# Nanobody variants against a Pseudomonas aeruginosa helix-turn-helix protein

The binder covers a mostly helical surface of a helix-turn-helix domain-containing protein from Pseudomonas aeruginosa, where hydrophobic side chains lie among several arginines. All structures and binding effects here are computed, not measured.

Target: GADPGRPAVARLQALLAERLAEPPDLDEMAEQVGLSKYHLLRAFKKATGLSPRQWSMQLRTRRALGLLRRGLAVGEVAHALGFADQSHLTRYFTSAYGISPGRYQRAVRG

Starting nanobody: QVQLVESGGGLVQVGGSLRLSCVVSGSTISSNVMGWYRQAPGKRREMVADIFSTGITEYAGSVKGRFTISRDNAKKTSYLQMNNVKPEDTGVYYCRLISSESYWGQGTQVTVSS

This is the structural model for those sequences.
């Protein structure tokens, strides 16, 4: 049988992905899936290994790859995905991929 | 001199499997991005897969779930496992290394036959 929190986690992942640039806060997340904040965080961590915030940041960082390949400037990518600025994107991107967004973009365009 | 040599290309039947290898000489690969690209006749070269130095992978939508990129840093080798191949997978497959500069192999032909 399904984990009782698993349908709620799937709904939350869909919500976070839909609103990636302006994600809901914890109160709204809990309301949307019908769980207390405590149970939501526990269920999400159990299912994904991450907090909702961490999960959202990973998704933003992964989507940056495609946008950079399409030729959007690094600052435009940061803005489109909800990073505070280019430096914020660069920190997460380089930590995830071992290469800066600018260096990656220049390589894939060359 | 950095050189990339692809191998493992050839003829494969629709639905079959093929494994491509890319051996790098003249550089390590552990801190670098390795990639596979392909070019079909009359089309532009397109990304197939990247594997980053951190181990994270990225795939073109057309191959996701069917192809797997991997690397063996000790052997300076990148691999592309191609499963459930389709006619549209036919093309020349190029290995890529992104370091301080970008390097390409000479390519290996993959032909998918029905």
């Amino acid at each position: 049988g399904a984990d009782p929190g698993r349908p709620a986690v799937a709904r939350l992942q869909a919500l976070l992905a839909e609103r990636l640039a302006e994600p809901p806060d914890l109160d709204e997340m809990a309301e949307q899936v019908g769980l207390s904040k405590y149970h939501l965080l526990r269920a999400f961590k159990k299912a994904t290994g991450l907090s909702p915030r961490q999960w959202s940041m990973q998704l933003r960082t992964r989507r940056a790859l495609g946008l950079l390949r399409r030729g959007l400037a690094v600052g435009e990518v940061a803005h489109a995905l909800g990073f505070a600025d280019q430096s914020h994107l660069t920190r997460y991107f380089t930590s995830a991929y071992g290469i800066s967004p600018g260096r990656y973009q220049r390589a894939v365009r060359g | 001199q950095v050189q990339l040599v692809e191998s493992g290309g050839g003829l494969v039947q629709v639905g079959g499997s093929l494994r491509l290898s890319c051996v790098v000489s003249g550089s390590t690969i552990s801190s670098n991005v390795m990639g596979w690209y392909r070019q079909a006749p009359g089309k532009r070269r397109e990304m197939v897969a990247d594997i980053f130095s951190t181990g994270i992978t990225e795939y073109a939508g057309s191959v996701k779930g069917r192809f797997t990129i991997s690397r063996d840093n000790a052997k300076k080798t990148s691999y592309l496992q191609m499963n459930n191949v389709k006619p549209e997978d036919t093309g020349v497959y190029y290995c890529r290394l992104i370091s301080s500069e970008s390097y390409w192999g000479q390519g290996t032909q993959v032909t998918v036959s029905s």

Residues are numbered sequentially along each chain, with no antibody numbering scheme. The nanobody's CDR2 loop lies against the target's Arg62, Leu65, Arg69, Ala96, Tyr97, Ile99 and Tyr104, and CDR3 meets the target's Arg103 and Ala107. Every change is in the binder. Each mutant is built on and compared with the parent sequence, meaning the best design up to that point.

Mutant 1. S102T changes a CDR3 serine that has no steady contact with the target. In this model, it appears to leave the binder better at binding. Thr102 grazes the target's Arg103 and Ala107, so the added methyl group may supply a little packing, though contacts this light explain little. The mutant becomes the parent sequence.

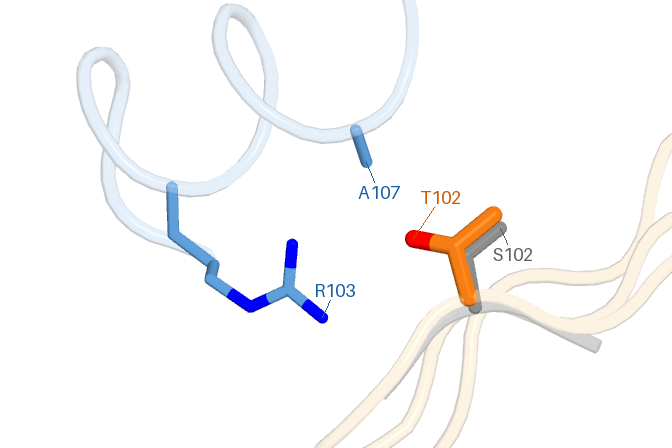
S102T beside the target's Arg103 and Ala107, with the old side chain in gray, the new one in orange and target residues in blue. Only one of the repeated predictions is pictured each time, with dashes for its possible hydrogen bonds; the text counts only contacts that most of the models share.

Mutant 2. T54N and I56F change two CDR2 residues that both pack against the target's Ala96 and Tyr97, with Thr54 also hydrogen-bonding to the Ala96 backbone. The variant is predicted to associate far less readily than the parent sequence. Asn54 keeps the hydrogen bond but loses the packing, and Phe56 rests only on Tyr97. The two branched side chains probably fit this patch more closely, and both stay.

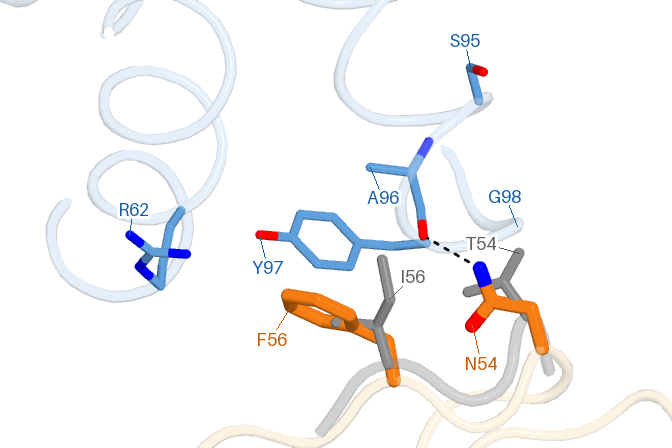
T54N and I56F with the target's Arg62, Ala96 and Tyr97.

Mutant 3. T54Y, E58M and E101D come together. Thr54 sits on the target's Ala96 and Tyr97, Glu58 in CDR2 forms salt bridges with Arg62 and Arg69 and packs against Leu65, and Glu101 in CDR3 brushes Arg103. With these changes, the parent sequence is expected to remain much the better binder. The model finds no reliable pose. A bulky ring at 54 and the lost charge at 58 are both plausible causes, and nothing is kept.

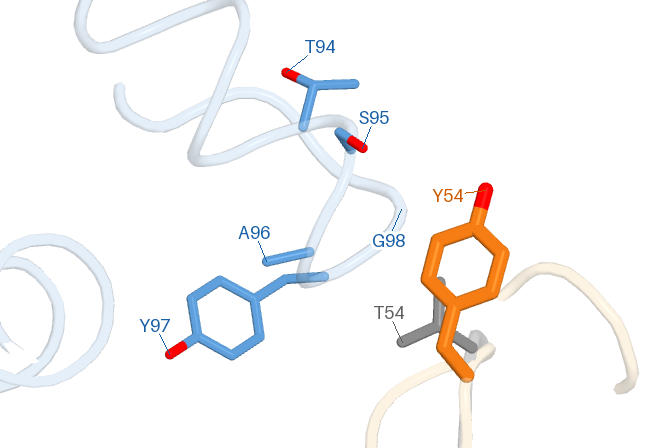
T54Y near the target's Ser95, Ala96 and Tyr97.

Mutant 4. E58Y replaces the glutamate paired with the target's Arg62 and Arg69, and S99Y replaces a CDR3 serine whose backbone hydrogen-bonds to Arg103. Relative to the parent sequence, the mutant is predicted to bind worse. Tyr99 keeps the backbone bond, while Tyr58 packs against Leu65 and Arg69 without salt bridges. The binder's Tyr37 and Asp50 gain polar contacts with Arg69, apparently too little to compensate. Both changes are dropped.

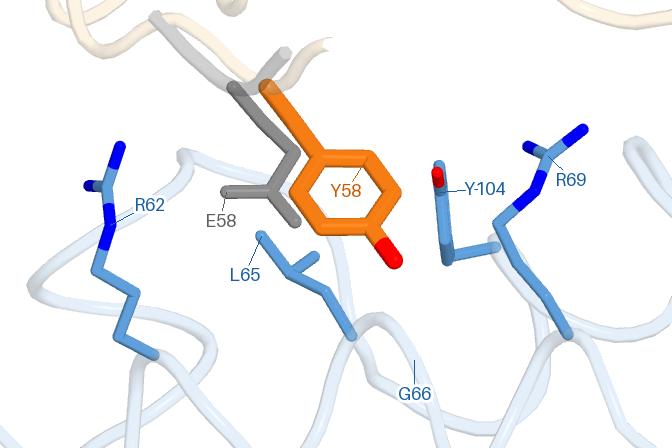
E58Y among the target's Arg62, Leu65 and Arg69.

Mutant 5. E58D shortens the acid between the target's Arg62 and Arg69, and R96K changes a CDR3 arginine that lightly touches Ala107 and Val108. Predicted affinity for the target improves. Asp58 retains both salt bridges and the Leu65 packing, and Lys96 makes the same light contacts as before. A shorter acid may have less freedom to lose on binding, but the contacts do not explain the gain or assign it to either change. Both enter the parent sequence.

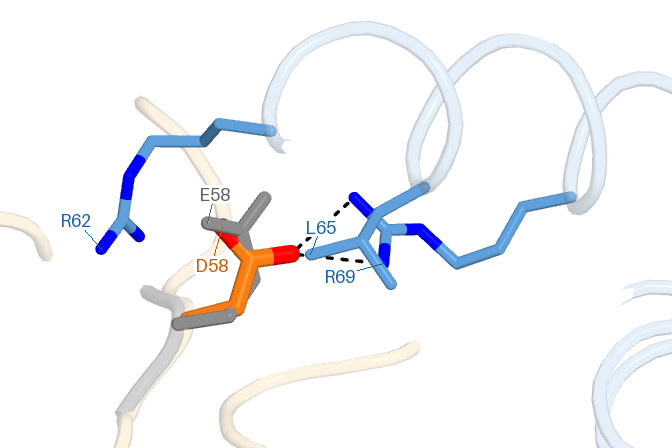
E58D with the target's Arg62, Leu65 and Arg69.

Mutant 6. I56N, T57I and K96I come together. Ile56 packs against the target's Ala96 and Tyr97, the Thr57 backbone hydrogen-bonds to Arg62, and Lys96 grazes Ala107 and Val108. According to the prediction, the changes make the binder better at holding the target. Asn56 adds a hydrogen bond to the Ala96 backbone while staying on Tyr97, Ile57 keeps the backbone bond, and Ile96 just reaches Ala107. The binder's Asp50 gains a salt bridge with Arg69, and Thr102 packs against Ala107. The new bonds may help, as may removing a positive charge near an arginine-rich surface. All three changes are carried forward, with none isolated as the cause.

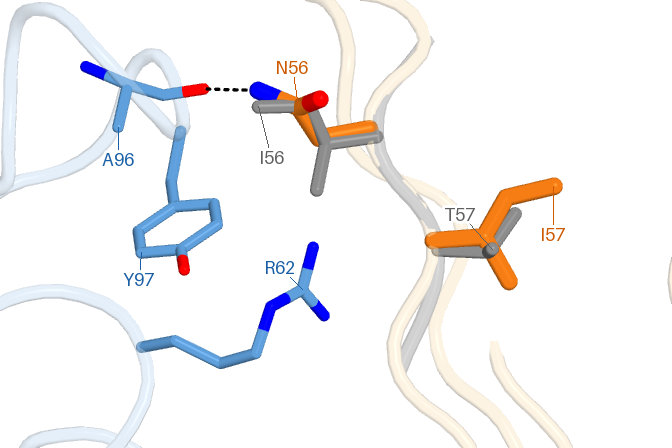
I56N and T57I beside the target's Arg62, Ala96 and Tyr97.

Mutant 7. F52L changes the CDR2 phenylalanine that packs against the target's Leu65, Tyr97, Ile99 and Tyr104. In this model, it leaves the binder far worse at binding. Leu52 reaches only the two tyrosines, although the binder's Ser53 gains a backbone hydrogen bond with Tyr97 and packs against Gly98. Leucine is hydrophobic too, so the loss suggests that this site needs the breadth of the ring. Phe52 stays.

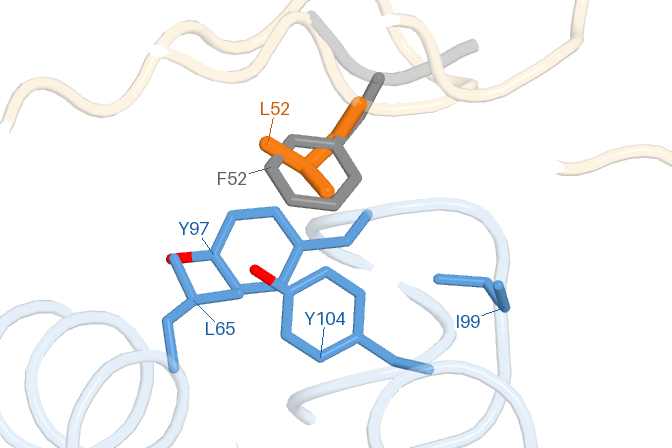
F52L amid the target's Leu65, Tyr97, Ile99 and Tyr104.

Mutant 8. F52M, S53L and S100R change the same phenylalanine, a CDR2 serine that brushes the target's Tyr97 and Gly98, and a CDR3 serine that brushes Arg103. The variant is predicted to associate far less readily. Met52 keeps three of the ring's partners but misses Ile99. Leu53 forms a backbone bond with Tyr97 and packs against Gly98, while the Arg100 backbone bonds to Arg103 and the binder's Glu101 loses its own bond there. A flexible methionine may fill the ring's space poorly, though the other changes could contribute. None is kept.

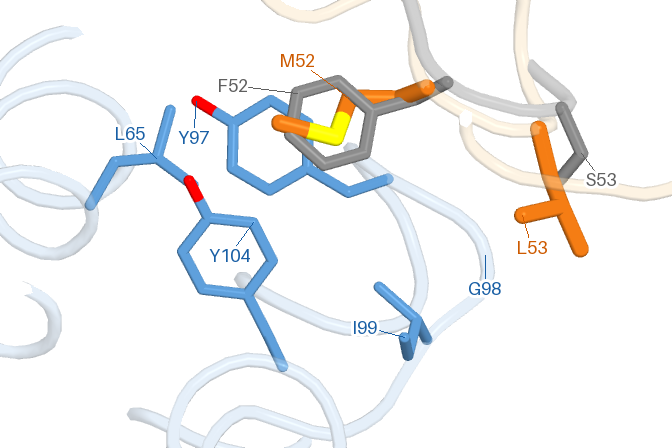
F52M and S53L with the target's Leu65, Tyr97, Gly98, Ile99 and Tyr104.

Mutant 9. T54S, S99F and S100G change the threonine on the target's Ala96 and Tyr97 and two serines at Arg103, where Ser99 makes a backbone bond and Ser100 a light contact. The parent sequence is expected to outperform this mutant by a wide margin. Ser54 keeps its hydrogen bond but, lacking the methyl group, no longer packs. Phe99 has no steady contact, and the Gly100 backbone bonds to Arg103. The binder's Glu101 loses its Arg103 bond, and Phe52 loses Ile99. Both loops seem to loosen, and the changes are discarded.

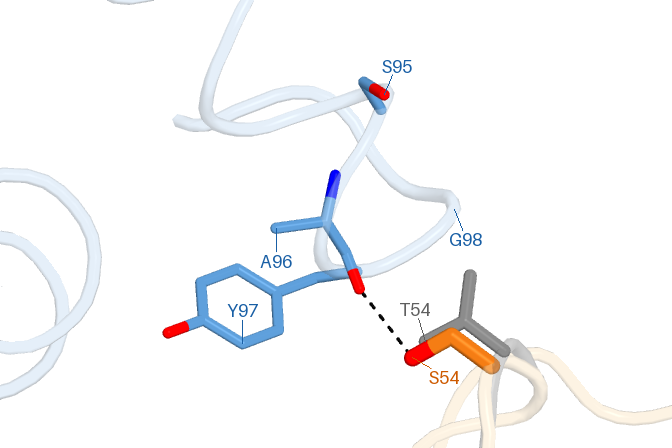
T54S beside the target's Ala96 and Tyr97.

Mutant 10. I98V trims a CDR3 isoleucine that packs against the target's Ile99 and Ala107. Relative to the parent sequence, it is predicted to bind about the same. Val98 keeps both contacts, so a smaller branched side chain appears sufficient. The parent sequence retains Ile98.

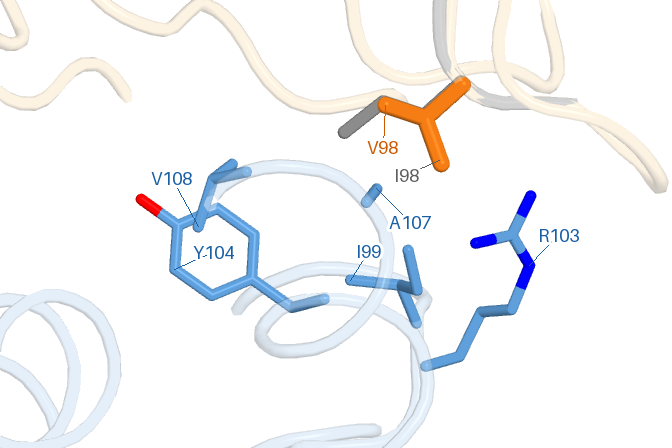
I98V with the target's Ile99, Tyr104 and Ala107.

Mutant 11. F52R replaces the ring in the target's hydrophobic cluster, and I57V shortens a residue that holds Arg62 through its backbone. Predicted affinity drops sharply, and no dependable pose emerges. Valine can offer the same backbone bond, so the likelier cause is the charge placed among Leu65, Tyr97, Ile99 and Tyr104. Neither change is kept.

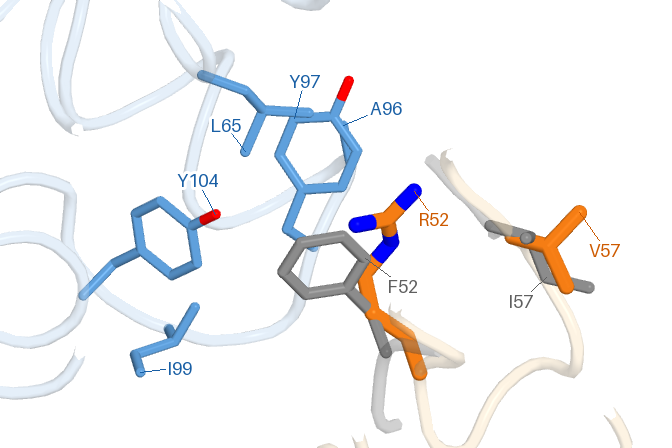
F52R and I57V laid onto the parent sequence's pose, with the target's Leu65, Tyr97, Ile99 and Tyr104.

Mutant 12. T54N changes the threonine on the target's Ala96 and Tyr97, and D58N neutralizes the aspartate paired with Arg62 and Arg69. According to the prediction, the binder becomes far worse at holding the target. Asn54 again bonds without packing, and Asn58 keeps only Leu65. The binder's Ile57 loses its Arg62 bond, while Tyr37 gains packing against Arg69. Asparagine is close to aspartate in shape, which suggests that charge matters at 58, although T54N may share the cost. Both changes are dropped.

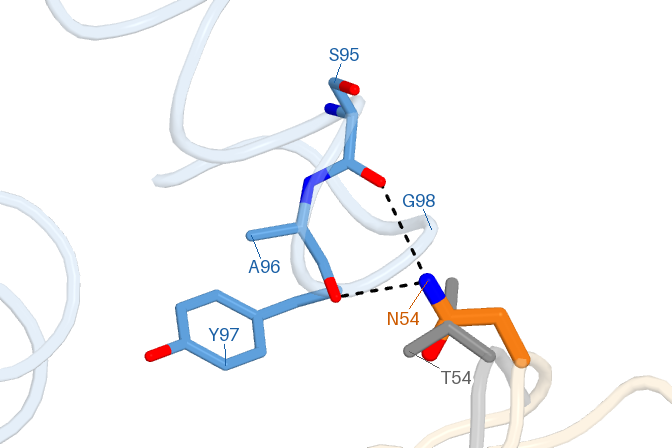
T54N next to the target's Ala96 and Tyr97.

Mutant 13. T102P changes a threonine that now hydrogen-bonds to the target's Arg103 and packs against Ala107. In this model, the binder appears no better or worse at binding. Pro102 keeps the packing, but the Arg103 bonds from both this position and Glu101 disappear. Those bonds may be worth little, or a stiffer loop may offset their loss. Thr102 stays.

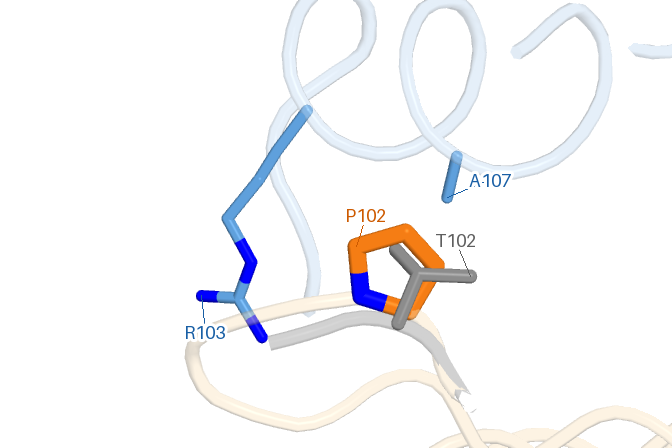
T102P beside the target's Arg103 and Ala107.

Mutant 14. F52L and D58F change the ring in the target's hydrophobic cluster and the acid between Arg62 and Arg69. The variant is predicted to associate far less readily, and the model cannot place it with confidence. F52L is already costly alone, and a phenylalanine at 58 cannot form salt bridges, which probably compounds the loss. The parent sequence is unchanged.

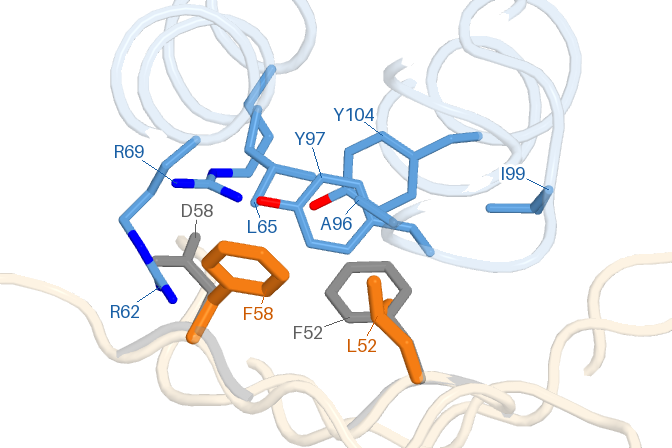
F52L and D58F laid onto the parent sequence's pose, with the target's Arg62, Leu65, Arg69, Tyr97 and Tyr104.

Mutant 15. F52R alone replaces the phenylalanine packed against the target's Leu65, Tyr97, Ile99 and Tyr104. The parent sequence is expected to be the far better binder. Again there is no reliable pose, so this change suffices without I57V. Burying a positive charge on an already basic surface is the likely problem, and Phe52 stays.

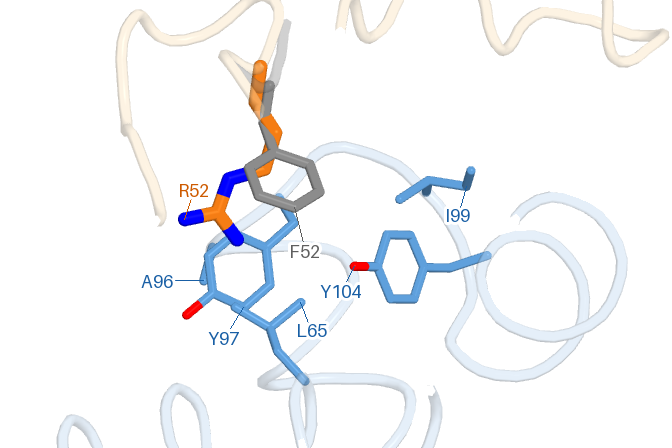
F52R laid onto the parent sequence's pose, among the target's Leu65, Tyr97, Ile99 and Tyr104.

Mutant 16. S53N and I96G change two lightly engaged residues, Ser53 near the target's Tyr97 and Gly98, and Ile96 near Ala107. Relative to the parent sequence, the mutant is predicted to bind worse. Asn53 makes the same light contacts, Gly96 makes no steady one, and the binder's Asp50 loses its salt bridge with Arg69. A side chain at 96 may help support nearby residues, but the two changes are not separated. Neither is kept.

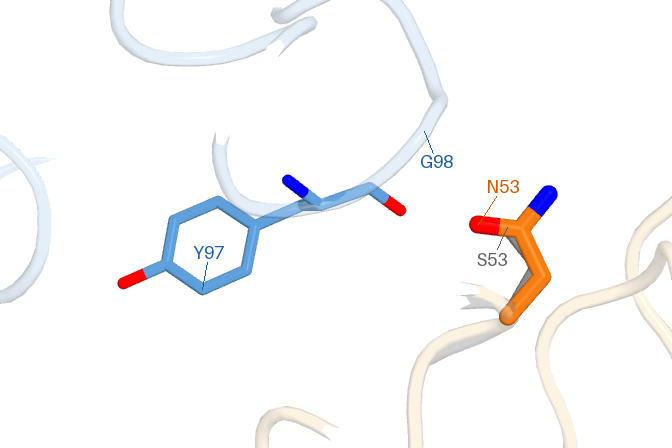
S53N near the target's Tyr97 and Gly98.

Mutant 17. D50L changes a CDR2 aspartate that pairs with the target's Arg69 and hydrogen-bonds to Tyr104, and I98L changes the isoleucine on Ile99 and Ala107. Predicted affinity worsens greatly. Leu50 merely packs against Tyr104, and Leu98 keeps only Ala107. The binder's Asp58 also loses its Arg62 salt bridge, and Thr102 its Ala107 packing. The disrupted polar network is a likely cause, perhaps along with a poorer shape at 98. Both changes are dropped.

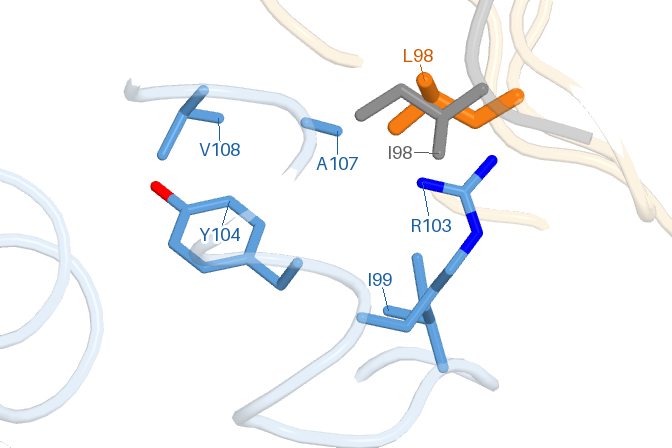
I98L with the target's Ile99, Tyr104 and Ala107.

Mutant 18. S99N changes the serine whose backbone hydrogen-bonds to the target's Arg103. According to the prediction, the binder holds the target about as well as before. Asn99 keeps that bond, as expected of a main-chain contact. The binder's Asn32 gains a bond to the Gly98 backbone and packs against Ile99, with no evident benefit. Ser99 stays.

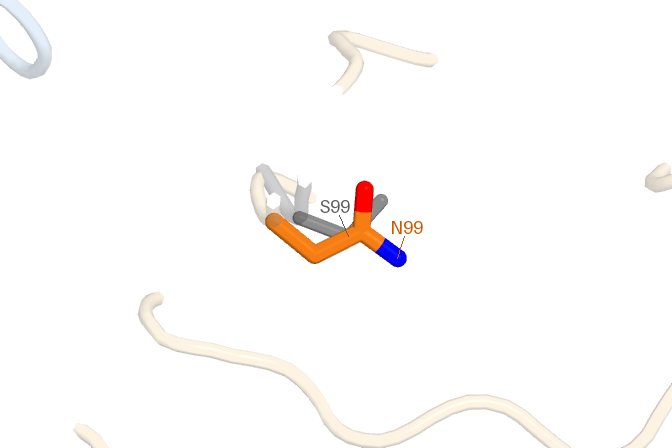
S99N, with no target residue close enough to be drawn.

The best design is mutant 6, which differs from the start by I56N, T57I, E58D, R96I and S102T. It has a confidently modelled interface and is predicted to bind far better than the starting nanobody.

Final sequence: QVQLVESGGGLVQVGGSLRLSCVVSGSTISSNVMGWYRQAPGKRREMVADIFSTGNIDYAGSVKGRFTISRDNAKKTSYLQMNNVKPEDTGVYYCILISSETYWGQGTQVTVSS

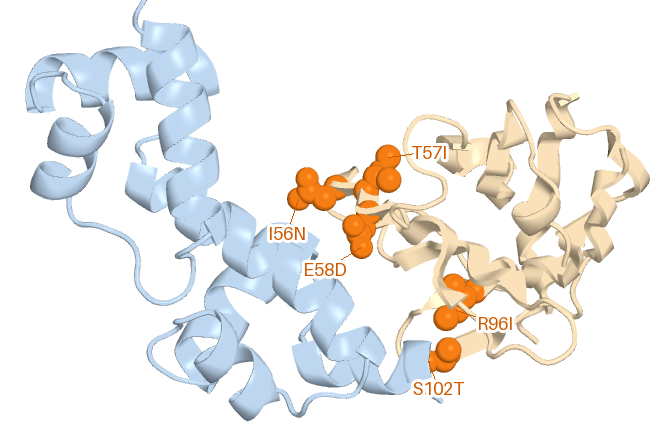
The final complex, with the target in pale blue, the binder in pale orange and the side chains that differ from the start as orange spheres.

The predictions favor a binder with phenylalanine at 52, spanning the target's Leu65, Tyr97, Ile99 and Tyr104, and with acids at 50 and 58 to meet the target's Arg69 and Arg62. They also favor threonine at 54, which both packs and bonds to the target's Ala96 backbone, with Asn56 bonding alongside it. In CDR3, isoleucine or valine suits 98, against the target's Ile99 and Ala107, while 99 accepts serine or asparagine and 102 accepts threonine or proline.

The clearest thing to avoid is replacing Phe52, since leucine and arginine each cause a large predicted loss alone. The predictions also disfavor removing either acid or replacing Thr54, though those changes appear only in combination with others.